Reading a Nanobody Interface One Mutation at a Time

Target, DUF5069 domain-containing protein from Bacteria: MGGKVAPLIATIDYGPLGVCQLPRTWHKILLRAKGMLHPDYPDMTKSGLDPMALAVLKLDVEAVLKHIRENLPSYLQFEGWVLEQTRGRIDRDAVEEWNTFLRKRIHNDAKRTEIHATVGRKDDGTLTSAVALNHIEDWHLAHAQLVKRH
Starting design, a nanobody numbered sequentially from its first residue: EVQLVESGGGLVQPGGSLRLSCAASGVTFDDYKMGWFRQAPGKGREFVATHREDGDYSRTNYADSVKGRFTISRDNAGNSVYLQMNSLRAEDTAVYYCLFISLKITPKEINPEYWGQGTQVTVSS

Predicted starting complex, target first:
């Protein structure tokens, strides 16, 4: 089916290169290239986590978009392309700092409140982790698509 | 300096309409999120509507309780944000707050949230 897909690859998920966000960014770009990305998700923004992950790897955003859109690579093929573009020179300290930043990230009050409303969970102010909040939002939207009636 | 000033609140009967305005000064509508939240007496602040623009990405989101009745919009020339509220109900009674977030803040900082002072909406017969 050509239905819209909420990605279930989390911001803290990583592949063999060990770069958090990178699989999620690849998946969203691929989904949008196929007209399948859930409208609540951007595949790329100017200042969001997607371009930040690419910046950690010193990758050009437009080159990544072009590559995925034109070649529709599997994730492992995409990591191979990343290794070619970086000539295998990845700053592992920068990656570790990036992964730590993502794991510790919190959402501001507006985003926390919006997610709680979306998923129907009462917001008592105790759940602020961006990781956890993004999980329940992703899971809520994906579940709704799987059990949708009418 | 960023300032948000809401207006347009008031007393209205059930089924009526109101249009809220938010005059935003000191902001740039380039990679941003704007929105409306509300707070009823004795309750926490709740989400009503948001609109995000970030590069080529644009998304508007509404709380389920207001979908089809409320519309968020913006005046490009005037730097004003609006909330058109139709088919008002008693449960829409609240103080309504305007939100603005600039999305151009660096990744090491939480984007500051700017809130207005609020405007009272009362739906009563």
């Amino acid at each position: 089916m050509g239905g819209k897909v909420a990605p279930l690859i989390a911001t803290i998920d990583y592949g063999p290169l060990g770069v958090c966000q990178l699989p999620r960014t690849w998946h969203k770009i691929l989904l949008r290239a196929k007209g399948m990305l859930h409208p609540d998700y951007p595949d790329m923004t100017k200042s969001g986590l997607d371009p930040m992950a690419l910046a950690v790897l010193k990758l050009d955003v437009e080159a990544v978009l072009k590559h995925i859109r034109e070649n529709l690579p599997s994730y492992l093929q995409f990591e191979g392309w990343v290794l070619e573009q970086t000539r295998g020179r990845i700053d592992r300290d920068a990656v570790e700092e990036w992964n730590t930043f993502l794991r510790k990230r919190i959402h501001n009050d507006a985003k926390r409140t919006e997610i709680h409303a979306t998923v129907g969970r009462k917001d008592d102010g105790t759940l602020t982790s961006a990781v956890a909040l993004n999980h329940i939002e992703d899971w809520h939207l994906a579940h709704a698509q799987l059990v949708k009636r009418h | 300096e960023v300032q948000l000033v809401e207006s347009g609140g008031g007393l209205v009967q059930p089924g009526g309409s109101l249009r809220l305005s938010c005059a935003a000064s000191g902001v740039t509508f380039d990679d941003y999120k704007m929105g409306w939240f509300r707070q009823a007496p004795g309750k926490g602040r709740e989400f009503v509507a948001t609109h995000r623009e970030d590069g080529d990405y644009s998304r508007t989101n509404y709380a389920d309780s207001v979908k089809g009745r409320f519309t968020i919009s913006r005046d490009n020339a005037g730097n004003s944000v609006y909330l058109q509220m139709n088919s008002l109900r008693a449960e829409d009674t609240a103080v309504y707050y305007c939100l603005f977030i600039s999305l151009k803040i660096t990744p090491k900082e939480i984007n500051p949230e700017y809130w207005g002072q609020g405007t009272q909406v009362t739906v009563s017969s």

Structures and binding outcomes alike are computed here; none has been measured.

1. What might K108Y do in CDR3? In the starting design, which is the first working design, K108 makes only marginal contact with target E97, an acidic residue on a helix. The mutation trades a long, positively charged side chain for an aromatic one with a polar hydroxyl.

Prediction: the variant ranks higher and becomes the working design. Y108 hydrogen-bonds to target E97 and packs against E97 and F101, while binder L103 loses a backbone hydrogen bond to target S47. A polar side chain without a full charge may suit this spot better than lysine, though the contacts make that only a tentative reading.

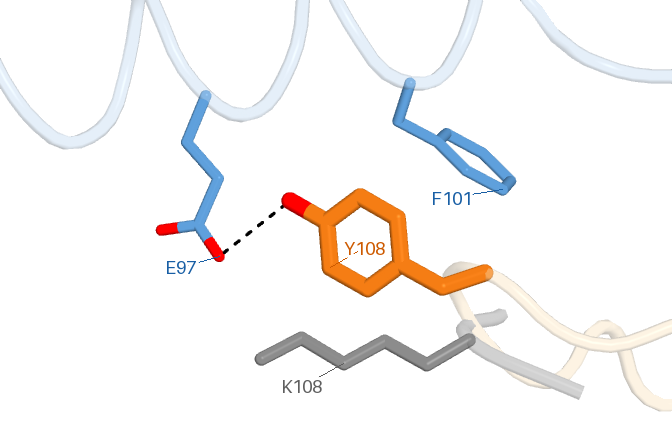
K108Y in close-up, with the old side chain gray, the new one orange and target residues E97 and F101 blue; the old binder is laid onto the new pose. Only one of the repeated predictions is pictured each time, with dashes for its possible hydrogen bonds; the text counts only contacts that most of the models share.

2. Does a greasy residue belong at position 101, also in CDR3? I101 has only slight contact with target N108 and A110, where a loop runs into a helix. I101E replaces its hydrocarbon side chain with a negatively charged one.

Prediction: a gain in silico, so the variant becomes the working design, now carrying both K108Y and I101E. E101 forms a hydrogen bond with target N108. The likely reason is that isoleucine's side chain cannot hydrogen-bond to this polar neighbor, whereas glutamate's can.

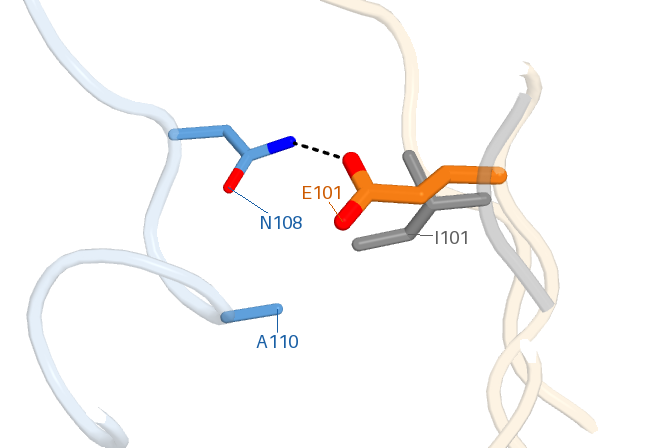
I101E in close-up, with target residues N108 and A110.

3. How much does the side chain at position 111 matter? N111, in CDR3, uses its backbone to hydrogen-bond with target N108. N111Q keeps the same amide chemistry on a side chain one carbon longer.

Prediction: no clear change, and the working design stays as it is. The backbone hydrogen bond to target N108 is still there. Since the side chain does not make that bond, a similar polar replacement would plausibly leave it undisturbed.

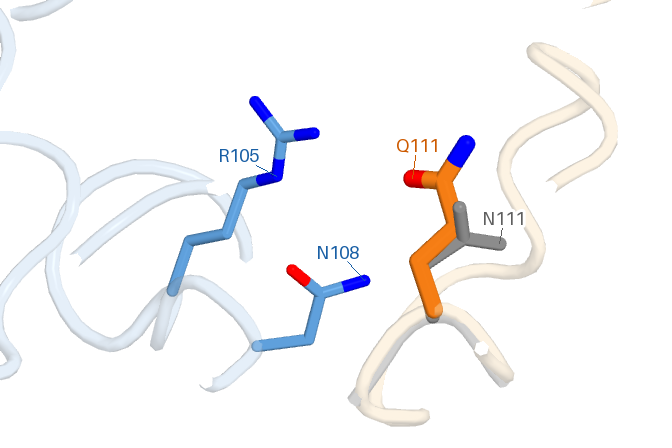
N111Q in close-up, with target residues R105 and N108.

4. Could an aromatic ring replace the acid at position 113? E113, in CDR3, packs against target N108 and D109, and its side chain hydrogen-bonds to the backbone of D109 and A110. It also sits close to the like charge of D109. E113Y removes the binder's charge but adds bulk.

Prediction: the variant ranks lower and is not carried forward. Y113 packs against target N108 and hydrogen-bonds to D109 itself, but both hydrogen bonds to the target backbone are gone. Their loss probably outweighs any relief from removing the like charge.

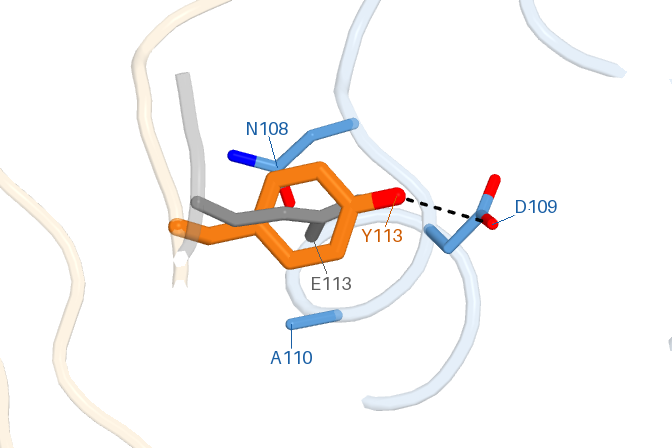
E113Y in close-up, with target residues N108, D109 and A110.

5. What if the acid at 113 gives way to a small amide instead? E113N starts from the same contacts as the previous variant: packing on target N108 and D109, and side-chain hydrogen bonds to the backbone of D109 and A110. Asparagine is shorter than glutamate and uncharged.

Prediction: the two designs rank about level, so the working design is kept. N113 retains the hydrogen bonds to the backbone of D109 and A110 and adds one to target N108. Keeping those backbone partners may be what makes the swap tolerable.

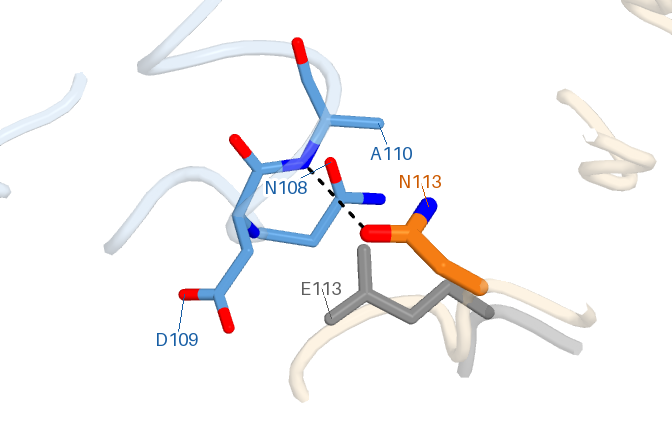
E113N in close-up, with target residues N108, D109 and A110.

6. Is the charge at position 30 needed? D30, in CDR1, forms a salt bridge with target K46, which lies in a loop. D30Q leaves a polar side chain there but removes the negative charge.

Prediction: essentially neutral, with the working design unchanged. Q30 has little contact with K46. The lost salt bridge carries no visible penalty, perhaps because a charge pair of this kind adds little when it is exposed to water.

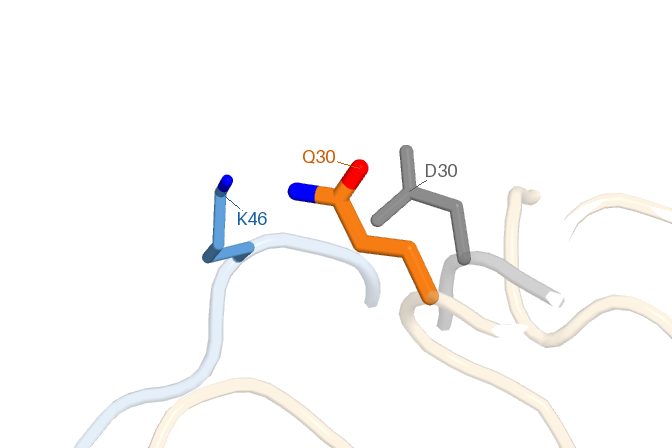
D30Q in close-up, with target residue K46.

7. Does position 108 depend on its aromatic ring? In the working design, the Y108 side chain hydrogen-bonds to the backbone of target E97 and packs against F101. Y108N substitutes a much smaller polar residue.

Prediction: little or no difference, so Y108 stays. N108 of the binder has only a faint contact with target F101, and the hydrogen bond to E97 is absent. The contacts alone would suggest a loss, so they do not explain this result.

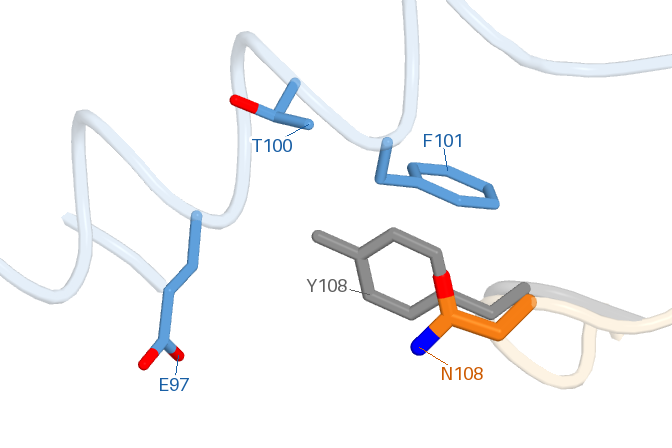
Y108N in close-up, with target residues E97, T100 and F101.

8. Would the neutral twin of glutamate serve at position 101? E101 hydrogen-bonds to target N108. E101Q keeps nearly the same size and shape but gives up the negative charge.

Prediction: the variant underperforms in silico, and E101 is retained. Q101 has only marginal contact with target N108. Elsewhere, binder D31 no longer packs on target S47, P107 loses F101, and Y108 loses its hydrogen bond to the backbone of E97. Glutamine can hydrogen-bond too, so the negative charge itself seems to help here.

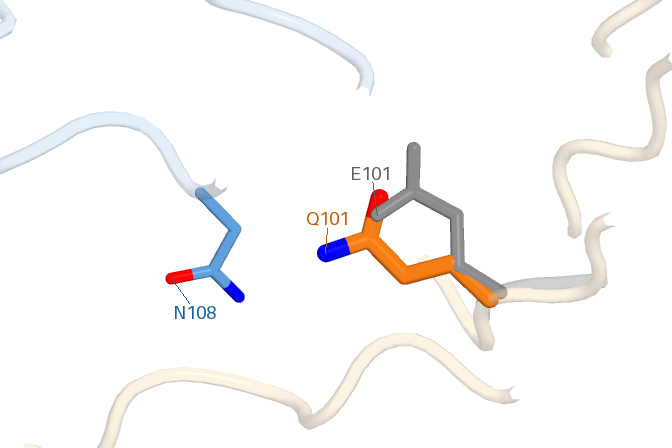
E101Q in close-up, with target residue N108.

9. Is the rigid ring of proline important at position 107? P107, in CDR3, packs against target M52 and F101, two hydrophobic helix residues. P107L offers a larger, more flexible hydrophobic side chain.

Prediction: the ranking barely moves, and the working design stands. L107 packs against the same two residues. One hydrophobic side chain appears able to stand in for the other on this greasy patch.

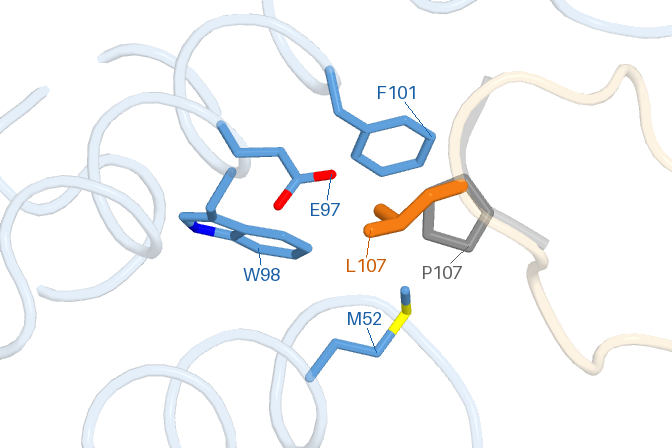
P107L in close-up, with target residues M52, E97, W98 and F101.

10. Can position 111 become hydrophobic? N111 holds its backbone hydrogen bond to target N108. N111L is close to asparagine in size but has no polar group on its side chain.

Prediction: the effect is negative, so the mutation is dropped. L111 scarcely contacts target N108, and the backbone hydrogen bond disappears. Binder P107 also loses its packing on F101, and Y108 its hydrogen bond to the backbone of E97. A nonpolar side chain probably fits poorly beside polar N108.

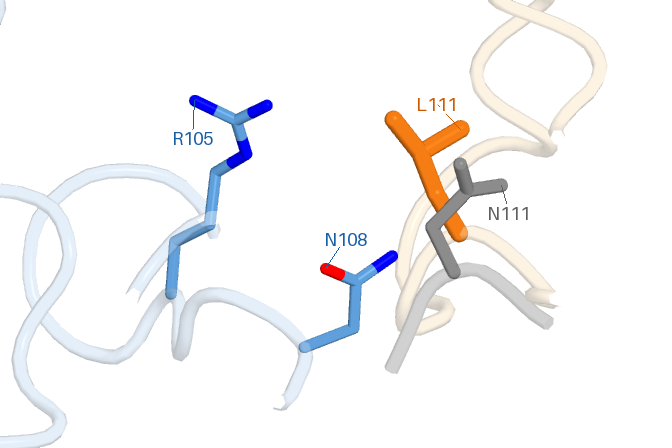
N111L in close-up, with target residues R105 and N108.

11. Is there room for an aromatic ring at position 50? T50, in CDR2, hydrogen-bonds to target E114 and packs against it. T50F exchanges a small polar residue for a large nonpolar one.

Prediction: the mutation is expected to destabilize the complex strongly, a large loss, and T50 is kept. F50 still packs on target E114 but cannot hydrogen-bond to it. Nearby, binder F47 loses its packing on T113 and W115 its packing on A110. A bulky side chain with nothing to offer the acid's charge is the likely problem.

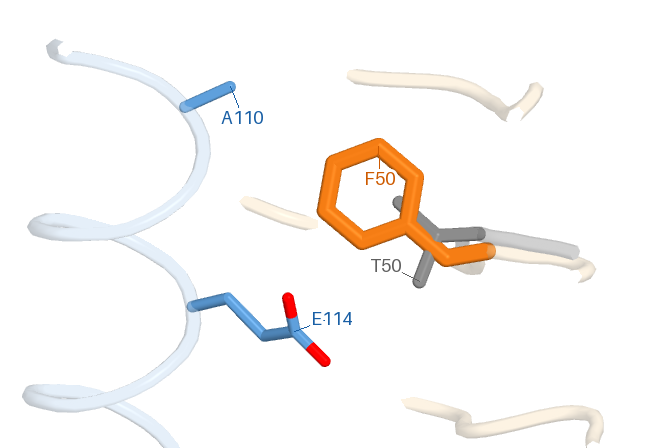
T50F in close-up, with target residues A110 and E114.

12. Can a positive charge take over from tyrosine at position 57? Y57, in CDR2, uses its side chain to hydrogen-bond to the backbone of target P39 and D40, and packs against Y41 and P42. Y57R brings a long, charged side chain to this loop.

Prediction: no meaningful shift, and Y57 remains. R57 hydrogen-bonds to the backbone of target P39 and packs on P39 and P42, but lies near the like charge of target R32. Binder D56 gains a salt bridge with that same R32. These gains and losses may roughly cancel.

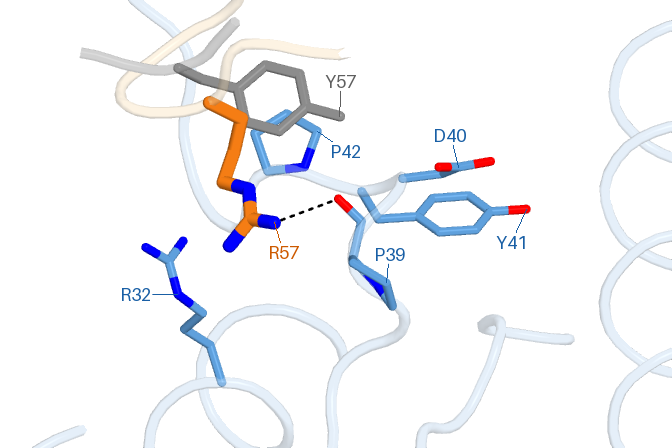
Y57R in close-up, with target residues R32, P39, D40, Y41 and P42.

13. What if position 30 receives a shorter amide? D30 forms its salt bridge with target K46. D30N is almost the same size as aspartate but neutral.

Prediction: the variant performs on a par with the working design, which is not replaced. N30 has no steady contact with the target. As with glutamine at this position, the salt bridge seems to contribute little to the predicted ranking.

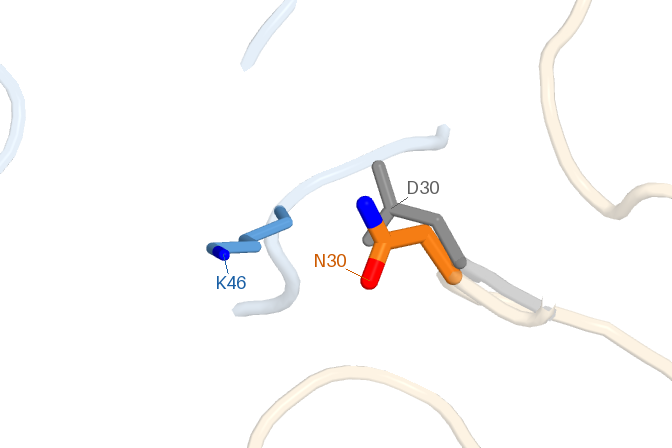
D30N in close-up, with target residue K46.

14. Would a different aromatic ring work at position 108? Y108 hydrogen-bonds to the backbone of target E97 and packs on F101. Y108H introduces a smaller ring containing nitrogen.

Prediction: roughly equal standing, so Y108 is kept. H108 hydrogen-bonds to the side chain of target E97 but no longer packs on F101. Histidine's polar ring may offer E97 a comparable partner.

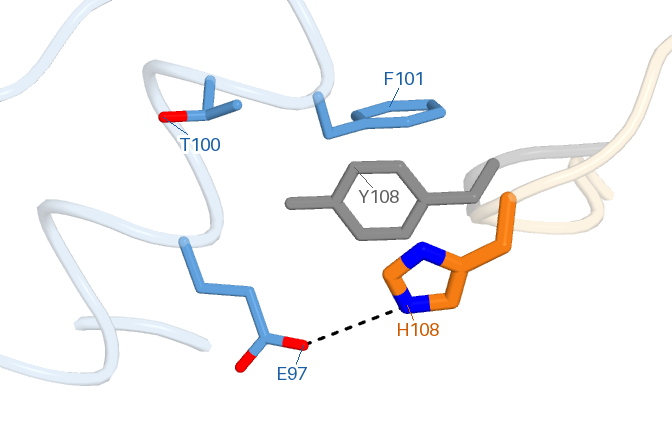
Y108H in close-up, with target residues E97, T100 and F101.

15. Does lysine suit position 50, facing an acid? T50 hydrogen-bonds to and packs on target E114. T50K adds length and a positive charge, with target K111 also nearby.

Prediction: neither a clear gain nor a clear loss, and the working design holds. K50 forms a salt bridge with E114 but lies close to the like charge of K111. Binder D30 and D31 also lose their contacts with K46. The attraction to E114 may be offset by these costs.

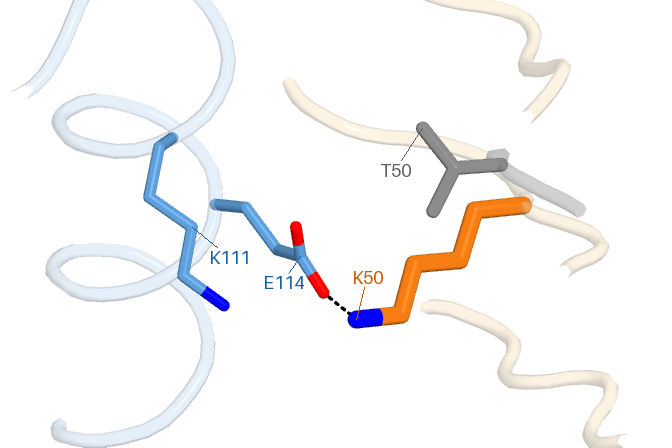
T50K in close-up, with target residues K111 and E114.

16. Can position 104 do more? K104, in CDR3, has only slight contact with target S47, a small polar loop residue. K104H swaps the flexible lysine for a compact ring.

Prediction: the ranking is much the same, so K104 stays. H104 does pack against S47, but one added contact with a small residue may be worth little.

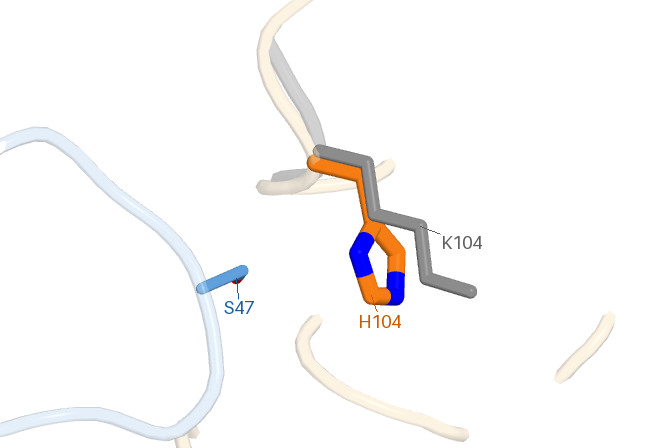
K104H in close-up, with target residue S47.

The best design overall is the starting nanobody with K108Y and I101E, and it is predicted to rank far above the start: EVQLVESGGGLVQPGGSLRLSCAASGVTFDDYKMGWFRQAPGKGREFVATHREDGDYSRTNYADSVKGRFTISRDNAGNSVYLQMNSLRAEDTAVYYCLFESLKITPYEINPEYWGQGTQVTVSS

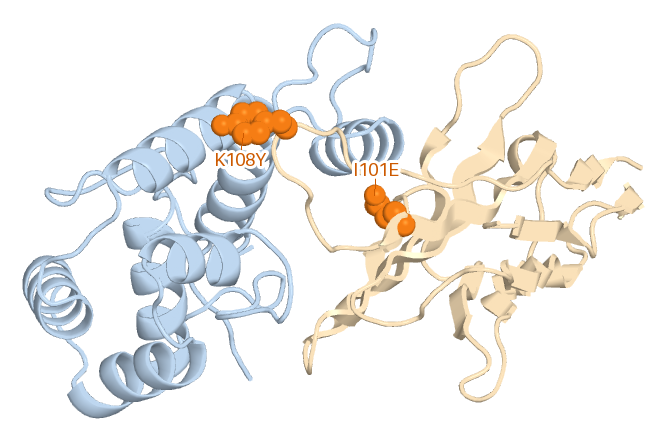
The whole final complex, with the target pale blue, the binder pale orange and the side chains that differ from the start shown as orange spheres.

What this target wants from a binder

The predictions favor a CDR3 that meets the target's 97 to 110 stretch with polar groups in the right places. Position 101 favors glutamate: both isoleucine and glutamine rank lower. At 108, tyrosine improves on lysine, yet asparagine and histidine match it, so a polar residue without lysine's charge looks sufficient. Position 111 needs a polar side chain that leaves its backbone bond to target N108 intact, and leucine should be avoided. At 113, glutamate or asparagine can reach the backbone of D109 and A110; tyrosine does not.

Position 50 should offer target E114 a polar or positively charged partner. Threonine and lysine both serve, while phenylalanine brings the heaviest predicted loss. Position 107 accepts proline or leucine against M52 and F101.

Other sites look forgiving: position 30 does not need its salt bridge to K46, position 57 takes tyrosine or arginine, and position 104 takes lysine or histidine. The broad caution is against placing nonpolar bulk beside polar or charged target residues, and against counting contacts as if each were worth the same.